Single substitutions in a minibinder against a YjbQ family protein

The target is a YjbQ family protein from Thermoprotei.

Target sequence: MNERVKTIRLLTYGPGKLFEITSHIACQAKEIKNGVIHVFSKGSTGALVIIPKDHVENFERSLWDLLPVYGWEHPGNAYAHLRSTLIGTSLLILVKNGEPLLPENHGVYFIENQPANRRERKIILITREE

Starting binder sequence: DPDDTEEAKRRFFQYLADNFSPEIREFVRRFIKFLARILEVEFSEATIDEIIRDFRENVAGGVSIVALVNKYKALQAQ

Co-folded model of the target and the binder:
Amino acid sequence: MNERVKTIRLLTYGPGKLFEITSHIACQAKEIKNGVIHVFSKGSTGALVIIPKDHVENFERSLWDLLPVYGWEHPGNAYAHLRSTLIGTSLLILVKNGEPLLPENHGVYFIENQPANRRERKIILITREE
Amino acid sequence: DPDDTEEAKRRFFQYLADNFSPEIREFVRRFIKFLARILEVEFSEATIDEIIRDFRENVAGGVSIVALVNKYKALQAQ
């Protein structure tokens, strides 16, 4: 059983913007026939989600209405940490026959929850062959 | 820098466990309904209450609302 570690580096802007990483997942899946890819967003202010590709803009608009930037009473910029915690910061993706098992027309997205302009984000892919 | 660390993740999981106020409960409810709409699944109000309870009981251990919504979507499809 072999583990492979790959780091995706993104330049992001935010808050509340989605960045597709589906192709990175697919590339890693091609390196194995069957297994899993565990996806980690490094840090506590970025999130990961799998949603229909044609719902990305709707997700972004609705996210602002549901997760207000300043609605939480606590020190500093904890809103980005809380939003990321609620959404989730890791995913487990099954791989069959060199393809990631995703629902039809779904993509894998990183969500930038910080007010950011050209911020570097690291996403760790840990690939384990069956 | 408490931002963007794995220790910060743990602190915010514990923060939610310790501060599950009525305001946070309603926010969680609205977020569950939003996710259900995006994921094209219908939950009864009773199921939403179960998801909130499951989240409240397990958030300190790192469970997320998205993970629970997917869990209950899968259970409902059985």
């Amino acid at each position: 059983m072999n583990e492979r570690v790959k780091t995706i580096r993104l330049l992001t802007y935010g808050p509340g913007k989605l960045f597709e990483i589906t192709s990175h997942i697919a590339c890693q899946a091609k390196e194995i026939k069957n297994g899993v890819i565990h996806v980690f967003s490094k840090g506590s202010t970025g999130a990961l989600v799998i949603i229909p590709k044609d719902h990305v803009e709707n997700f972004e608009r609705s996210l602002w209405d549901l997760l207000p930037v300043y609605g939480w009473e606590h020190p500093g910029n904890a809103y980005a940490h809380l939003r990321s915690t609620l959404i989730g910061t890791s995913l487990l993706i099954l791989v069959k026959n060199g393809e990631p098992l995703l629902p039809e027309n779904h993509g894998v997205y990183f969500i930038e929850n910080q007010p950011a302009n050209r911020r570097e984000r690291k996403i760790i892919l840990i690939t384990r062959e069956e | 820098d408490p931002d963007d660390t794995e220790e910060a993740k743990r602190r915010f999981f514990q923060y939610l466990a310790d501060n599950f106020s009525p305001e946070i409960r309603e926010f969680v409810r609205r977020f569950i309904k939003f996710l259900a709409r995006i994921l094209e699944v219908e939950f009864s109000e009773a199921t939403i209450d179960e998801i909130i309870r499951d989240f409240r009981e397990n958030v300190a251990g790192g469970v997320s609302i998205v993970a629970l919504v997917n869990k209950y979507k899968a259970l409902q499809a059985q």

All structures and changes in binding described here come from computational prediction, and none has been measured in the lab.

1. D3→E, in the binder's N-terminal loop, leaves predicted binding about the same. Glutamate keeps the negative charge and extends it by one carbon. Neither version can be placed on the target with confidence, so there are no reliable contacts to compare. The starting design remains the current lead.

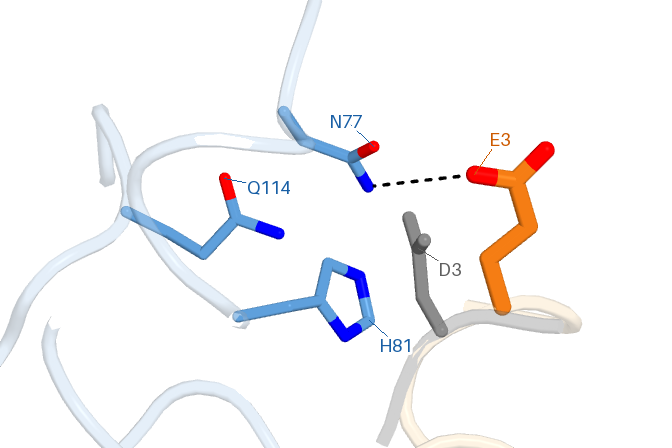
Binder D3→E is shown near target N77, H81 and Q114, with the old side chain in gray, the new one in orange and the target's residues in blue. Only one of the repeated predictions is pictured each time, with dashes for its possible hydrogen bonds; a bond that most other predictions lack is treated as absent in the text.

2. K9→T, in binder helix 1, is computed to be unfavorable. A long, positively charged side chain gives way to a short, neutral one that is generally less suited to a helix. The binder's position is uncertain before and after, so contacts cannot explain the decline. K9 is kept.

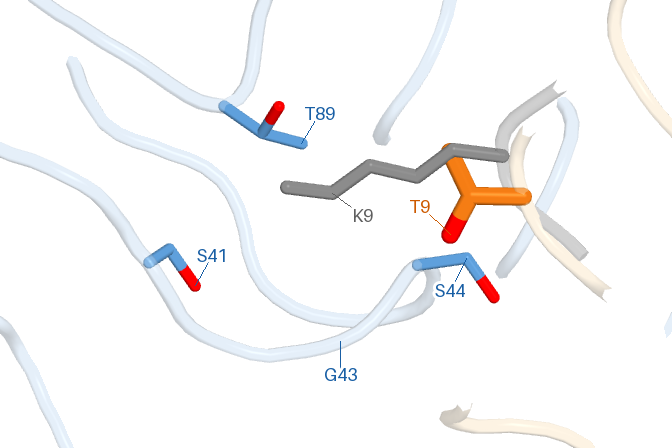
Binder K9→T is shown with target S41, G43, S44 and T89.

3. With F12→L, also in helix 1, computed binding goes down. Leucine is still hydrophobic but lacks the broad, flat face of the ring. That lost surface may matter, though neither complex is modelled firmly enough to show it. The current lead keeps F12.

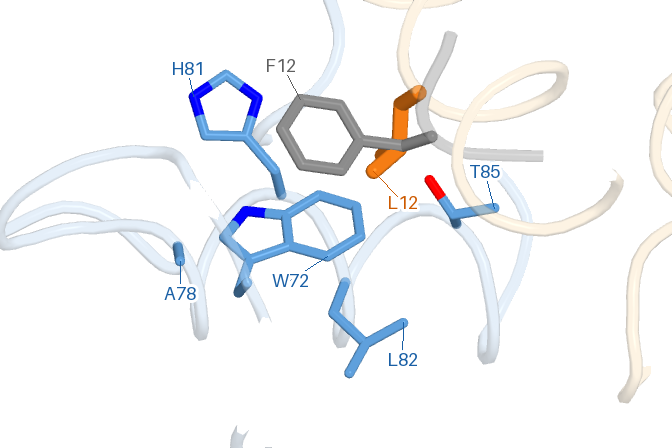
Binder F12→L appears alongside target W72, A78, H81, L82 and T85.

4. F34→N, in binder helix 2, is computed to be roughly neutral. Exchanging an aromatic ring for a small amide is a large chemical change, but with no dependable placement for either design, the tie says little about what this position needs. The substitution is not carried forward.

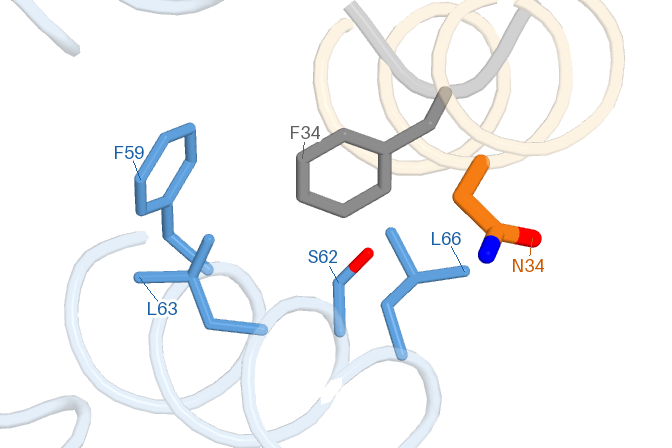
Binder F34→N is drawn with target F59, S62, L63 and L66.

5. D4→R, in the N-terminal loop, makes predicted binding weaker. The substitution reverses the charge and adds considerable length. Either could be responsible, and both models are too uncertain to tie the result to a contact. D4 stays.

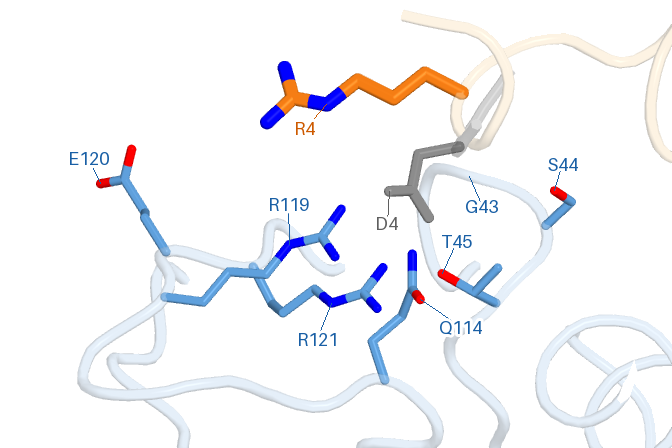
Binder D4→R is shown with target G43, S44, T45, Q114, R119, E120 and R121.

6. After P2→Q, in the same loop, computed binding is essentially unchanged. Glutamine removes proline's restraint on the backbone and adds a polar group, yet the binder still has no well-defined position on the target. The starting design continues as the current lead.

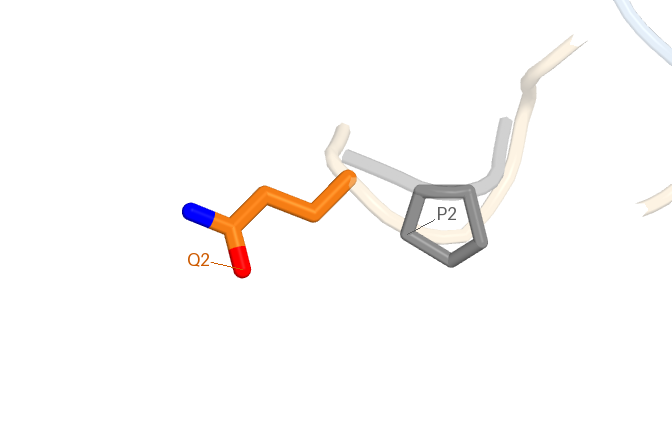
Binder P2→Q is shown with the old binder overlaid on the new pose, and no target residue lies near enough to be drawn.

7. With I65→V, in binder helix 4, the modelled interface improves. The binder, previously of uncertain placement, now has a definite site. V65 rests against target L86, and the two residues share a hydrogen bond between their main chains. Valine is isoleucine shortened by one carbon, so a plausible reading is that the smaller side chain lets the backbones approach while keeping hydrophobic contact. There is no reliable view of I65 to confirm this. The V65 variant becomes the current lead.

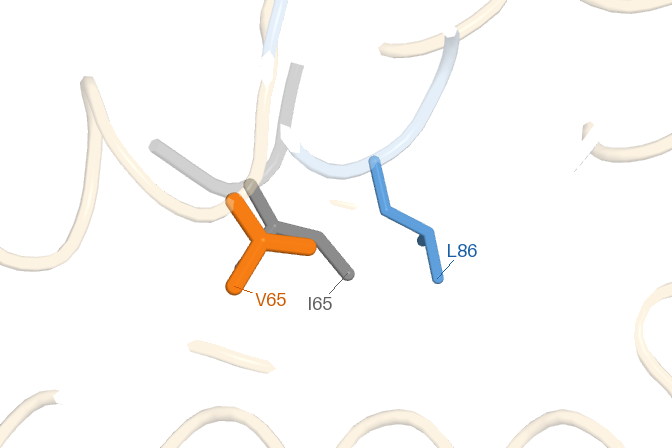
Binder I65→V is shown beside target L86.

8. D3→N, in the N-terminal loop, is computed to be unfavorable. In the current lead, D3 only grazes target S44 and H81, and with asparagine the placement of the binder becomes uncertain again. Such light contacts do not explain the loss. The negative charge may be useful, since glutamate is tolerated in trial 1 and the neutral amide is not tolerated here, although the backgrounds differ. D3 is retained.

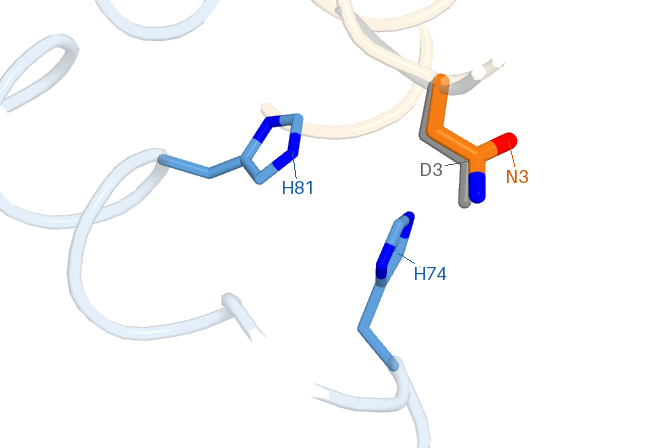
Binder D3→N appears with target H74 and H81.

9. F34→D, in helix 2, sends computed binding down. The phenylalanine lies against target N58, F59, S62 and L66, along one face of a helix, whereas the aspartate variant has no trustworthy binding position. A short, charged side chain probably cannot cover this partly hydrophobic surface and is costly to remove from water. The current lead is unchanged.

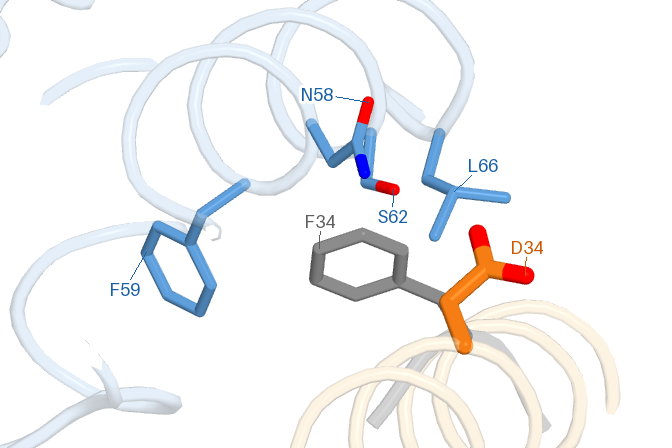
Binder F34→D is drawn with target N58, F59, S62 and L66.

10. With F31→H, one turn earlier in helix 2, the modelled interface deteriorates sharply. F31 touches target I87, and with histidine the complex is no longer well defined. Histidine keeps a ring but is smaller and much more polar, which suggests that hydrophobic character matters here. The drop is large for the contact involved, so F31 may also help hold the binder's own helices together. It is kept.

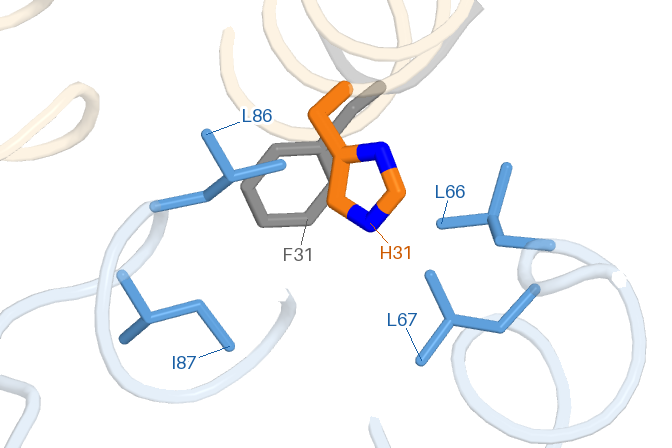
Binder F31→H is shown with target L66, L67, L86 and I87.

11. I38→N, farther along helix 2, gives weaker predicted binding. I38 sits against target H55, while the asparagine variant cannot be positioned reliably. Binder positions 31, 34 and 38 fall on the same side of the helix, and a polar replacement at each is unfavorable in this lead. That side probably works as a continuous nonpolar strip. I38 stays.

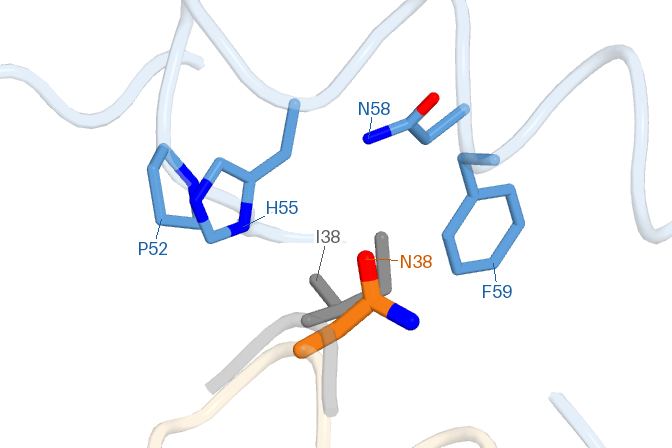
Binder I38→N appears alongside target P52, H55, N58 and F59.

12. F27→I, also in helix 2, makes predicted binding much stronger. The phenylalanine contacts target L66, P68 and L86, and the isoleucine meets target L82 instead. Elsewhere, binder F12 gains contact with target T85, and binder D1 loses its hydrogen bond to target N77. The smaller, still hydrophobic side chain may let the binder seat more comfortably against the target helix bearing L82 and T85. Touching more target residues does not by itself make a side chain the better fit. The current lead now carries I27 and V65.

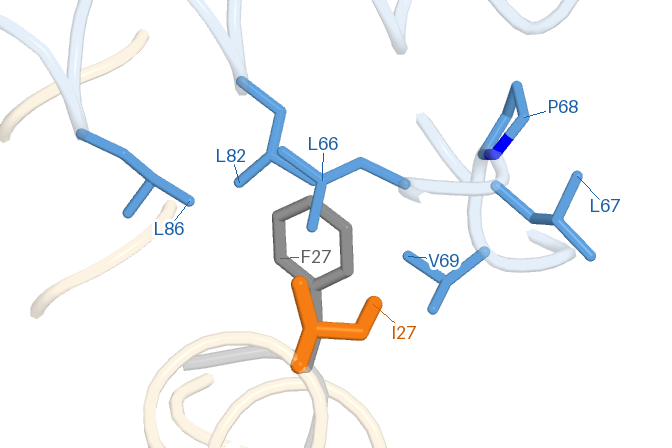
Binder F27→I is shown with target L66, L67, P68, V69, L82 and L86.

13. K9→T is tried again in this newer lead, and computed binding falls steeply. K9 hydrogen bonds to target T89 and to the backbone of target G43, and lies along S44 and T89. Threonine keeps only the S44 contact. Binder D4 gains contact with G43, but binder E6 loses its hydrogen bond to that residue and binder I24 parts from target W72. Lysine's reach and terminal amine appear to tie two target loops to helix 1, which would also fit trial 2. K9 remains.

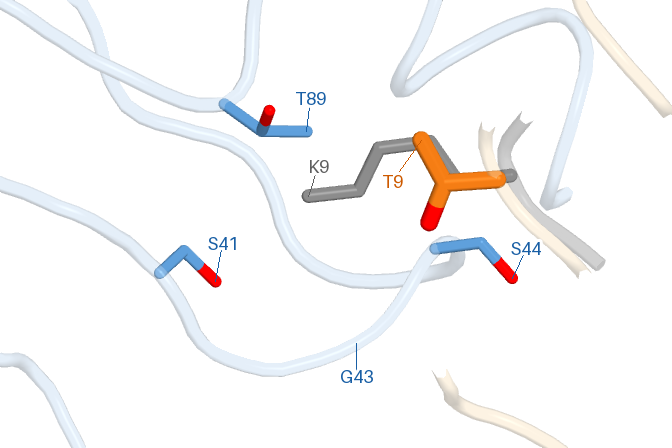
Binder K9→T is drawn beside target S41, G43, S44 and T89.

14. F34→N, repeated in the current lead, is computed to be unfavorable. Here the ring touches target N58, F59 and S62. Asparagine keeps S62 and forms a hydrogen bond to target D65, while binder F31 picks up target L66. These gains apparently do not repay the lost cover over N58 and F59. The neutral result in trial 4 may simply reflect a starting design with no settled interface to lose. F34 is kept.

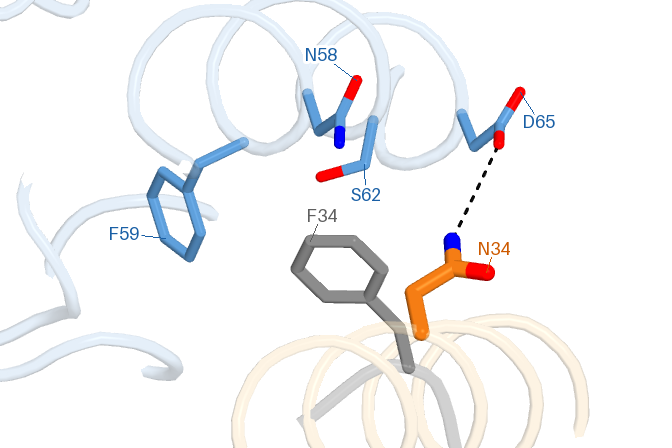
Binder F34→N is shown with target N58, F59, S62 and D65.

15. With F12→K, in helix 1, predicted binding is much weaker. F12 nestles among target W72, H81, L82 and T85. Lysine still touches H81 but shifts toward polar partners, lying against target S44 and hydrogen bonding to its backbone and to target S84. Binder K9 gains contact with target G43, and binder D4 loses a hydrogen bond to S44. The new polar bonds seem a poor exchange for filling an aromatic, largely hydrophobic pocket. Since leucine is also unfavorable in trial 3, the size or shape of the ring probably counts too. F12 stays.

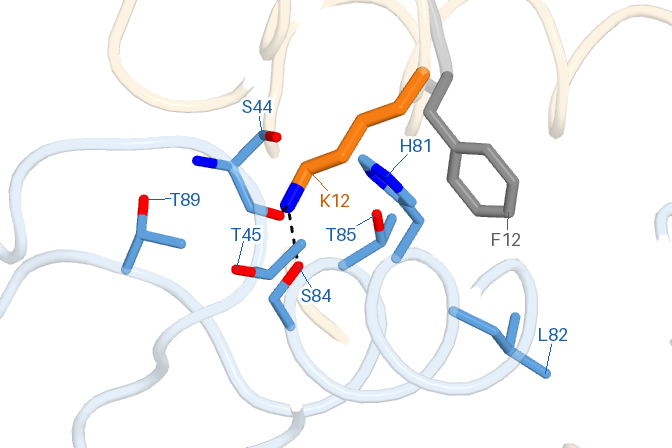
Binder F12→K appears with target S44, T45, H81, L82, S84, T85 and T89.

16. F34→T, in helix 2, causes the modelled interface to deteriorate. Threonine reaches only target L66, giving up the ring's contacts with target N58, F59 and S62. Aspartate, asparagine and threonine all fall short of phenylalanine once the lead has a defined site. Each is both smaller and more polar, so these trials cannot separate a need for bulk from a need for hydrophobicity. The substitution is dropped.

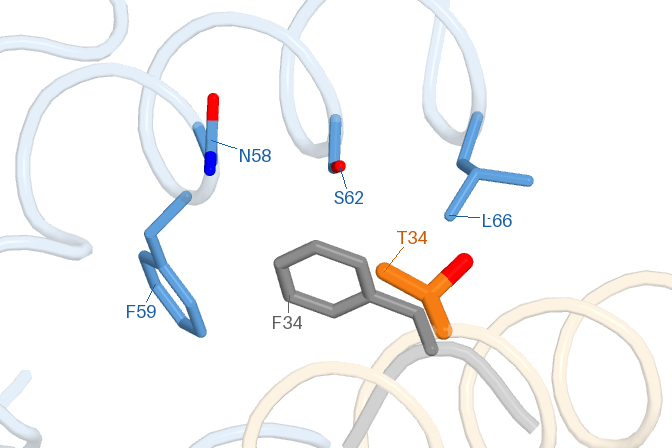
Binder F34→T is drawn with target N58, F59, S62 and L66.

17. E6→G, at the start of helix 1, is computed to be strongly unfavorable. E6 hydrogen bonds to the backbone of target G43, whereas glycine makes no lasting contact with the target. Glycine also tends to loosen a helix, so the cost may combine a lost bond with a less orderly support for the neighboring loop. The current lead keeps E6.

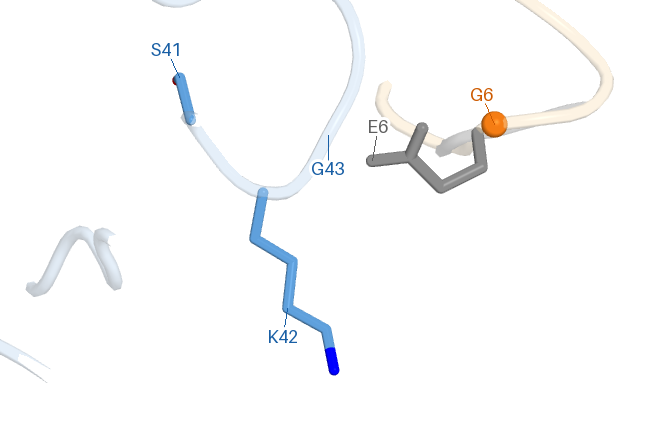
Binder E6→G is shown near target S41, K42 and G43.

18. With F13→N, in helix 1, computed binding goes up. The phenylalanine leans on target T85, and the asparagine forms a hydrogen bond with that same residue. Binder F31 gains contact with target L67 and binder I38 with target I51, while binder K9 loses its hydrogen bond to the backbone of target G43. A small amide plausibly suits the threonine hydroxyl better than a ring does, and removing the bulk may let helix 2 settle closer. N13 is carried forward.

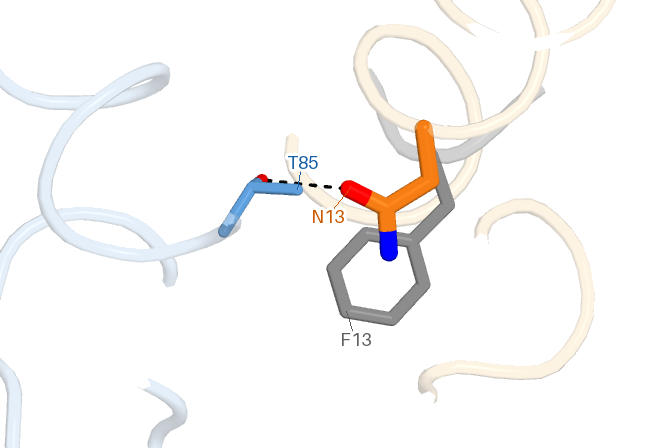
Binder F13→N is shown beside target T85.

The best design of the series is F13→N/F27→I/I65→V, with predicted binding much stronger than that of the starting design and a confidently modelled interface.

Final binder sequence: DPDDTEEAKRRFNQYLADNFSPEIREIVRRFIKFLARILEVEFSEATIDEIIRDFRENVAGGVSVVALVNKYKALQAQ

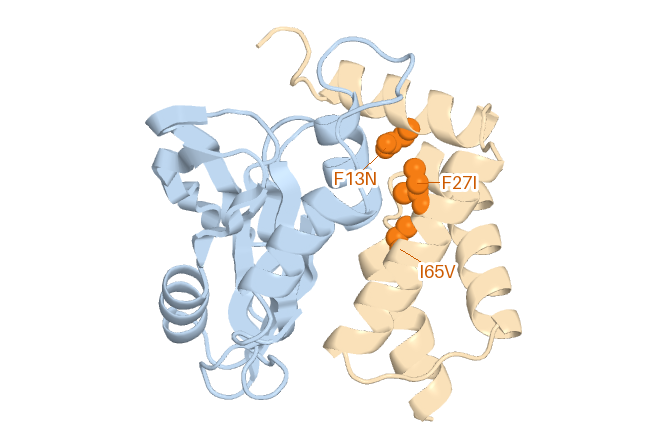
The whole final complex is shown with the target in pale blue, the binder in pale orange and the side chains that differ from the start as orange spheres.

Against this target, the predictions favor a binder with a polar N-terminal segment and a largely hydrophobic helical face. The polar segment holds the target's G43–T45 loop. In the final model, binder D4 hydrogen bonds to target S44 and T45 and forms salt bridges with target R119 and R121, a likely reason that arginine fares poorly at position 4. Binder E6 bonds to the backbone of target G43, and binder K9 reaches target S44 and T89. Acidic side chains at positions 3, 4 and 6 and a long lysine at 9 are the preferred choices among those tried.

On the helical face, the predictions favor phenylalanine at binder positions 12, 31 and 34. F12 lies among target H74, H81, L82 and T85; F31 meets target F59, L67, L86 and I87; and F34 covers target N58, F59, S62 and L66. Binder I38 extends this strip to target I51, H55 and F59. Binder V65 and V66 add main-chain hydrogen bonds to target L86, although position 66 is not varied here.

Smaller side chains are favored at three binder positions: isoleucine at 27, valine at 65 and a hydrogen-bonding asparagine at 13, opposite target T85. I27 has no steady target contact in the final model, so its value may lie in making room. The changes to avoid, by these predictions, are removing or reversing the charges at 3, 4, 6 and 9, trading the ring at 12 for leucine or lysine, and placing polar residues at 31, 34 or 38, even where the replacement offers a new hydrogen bond.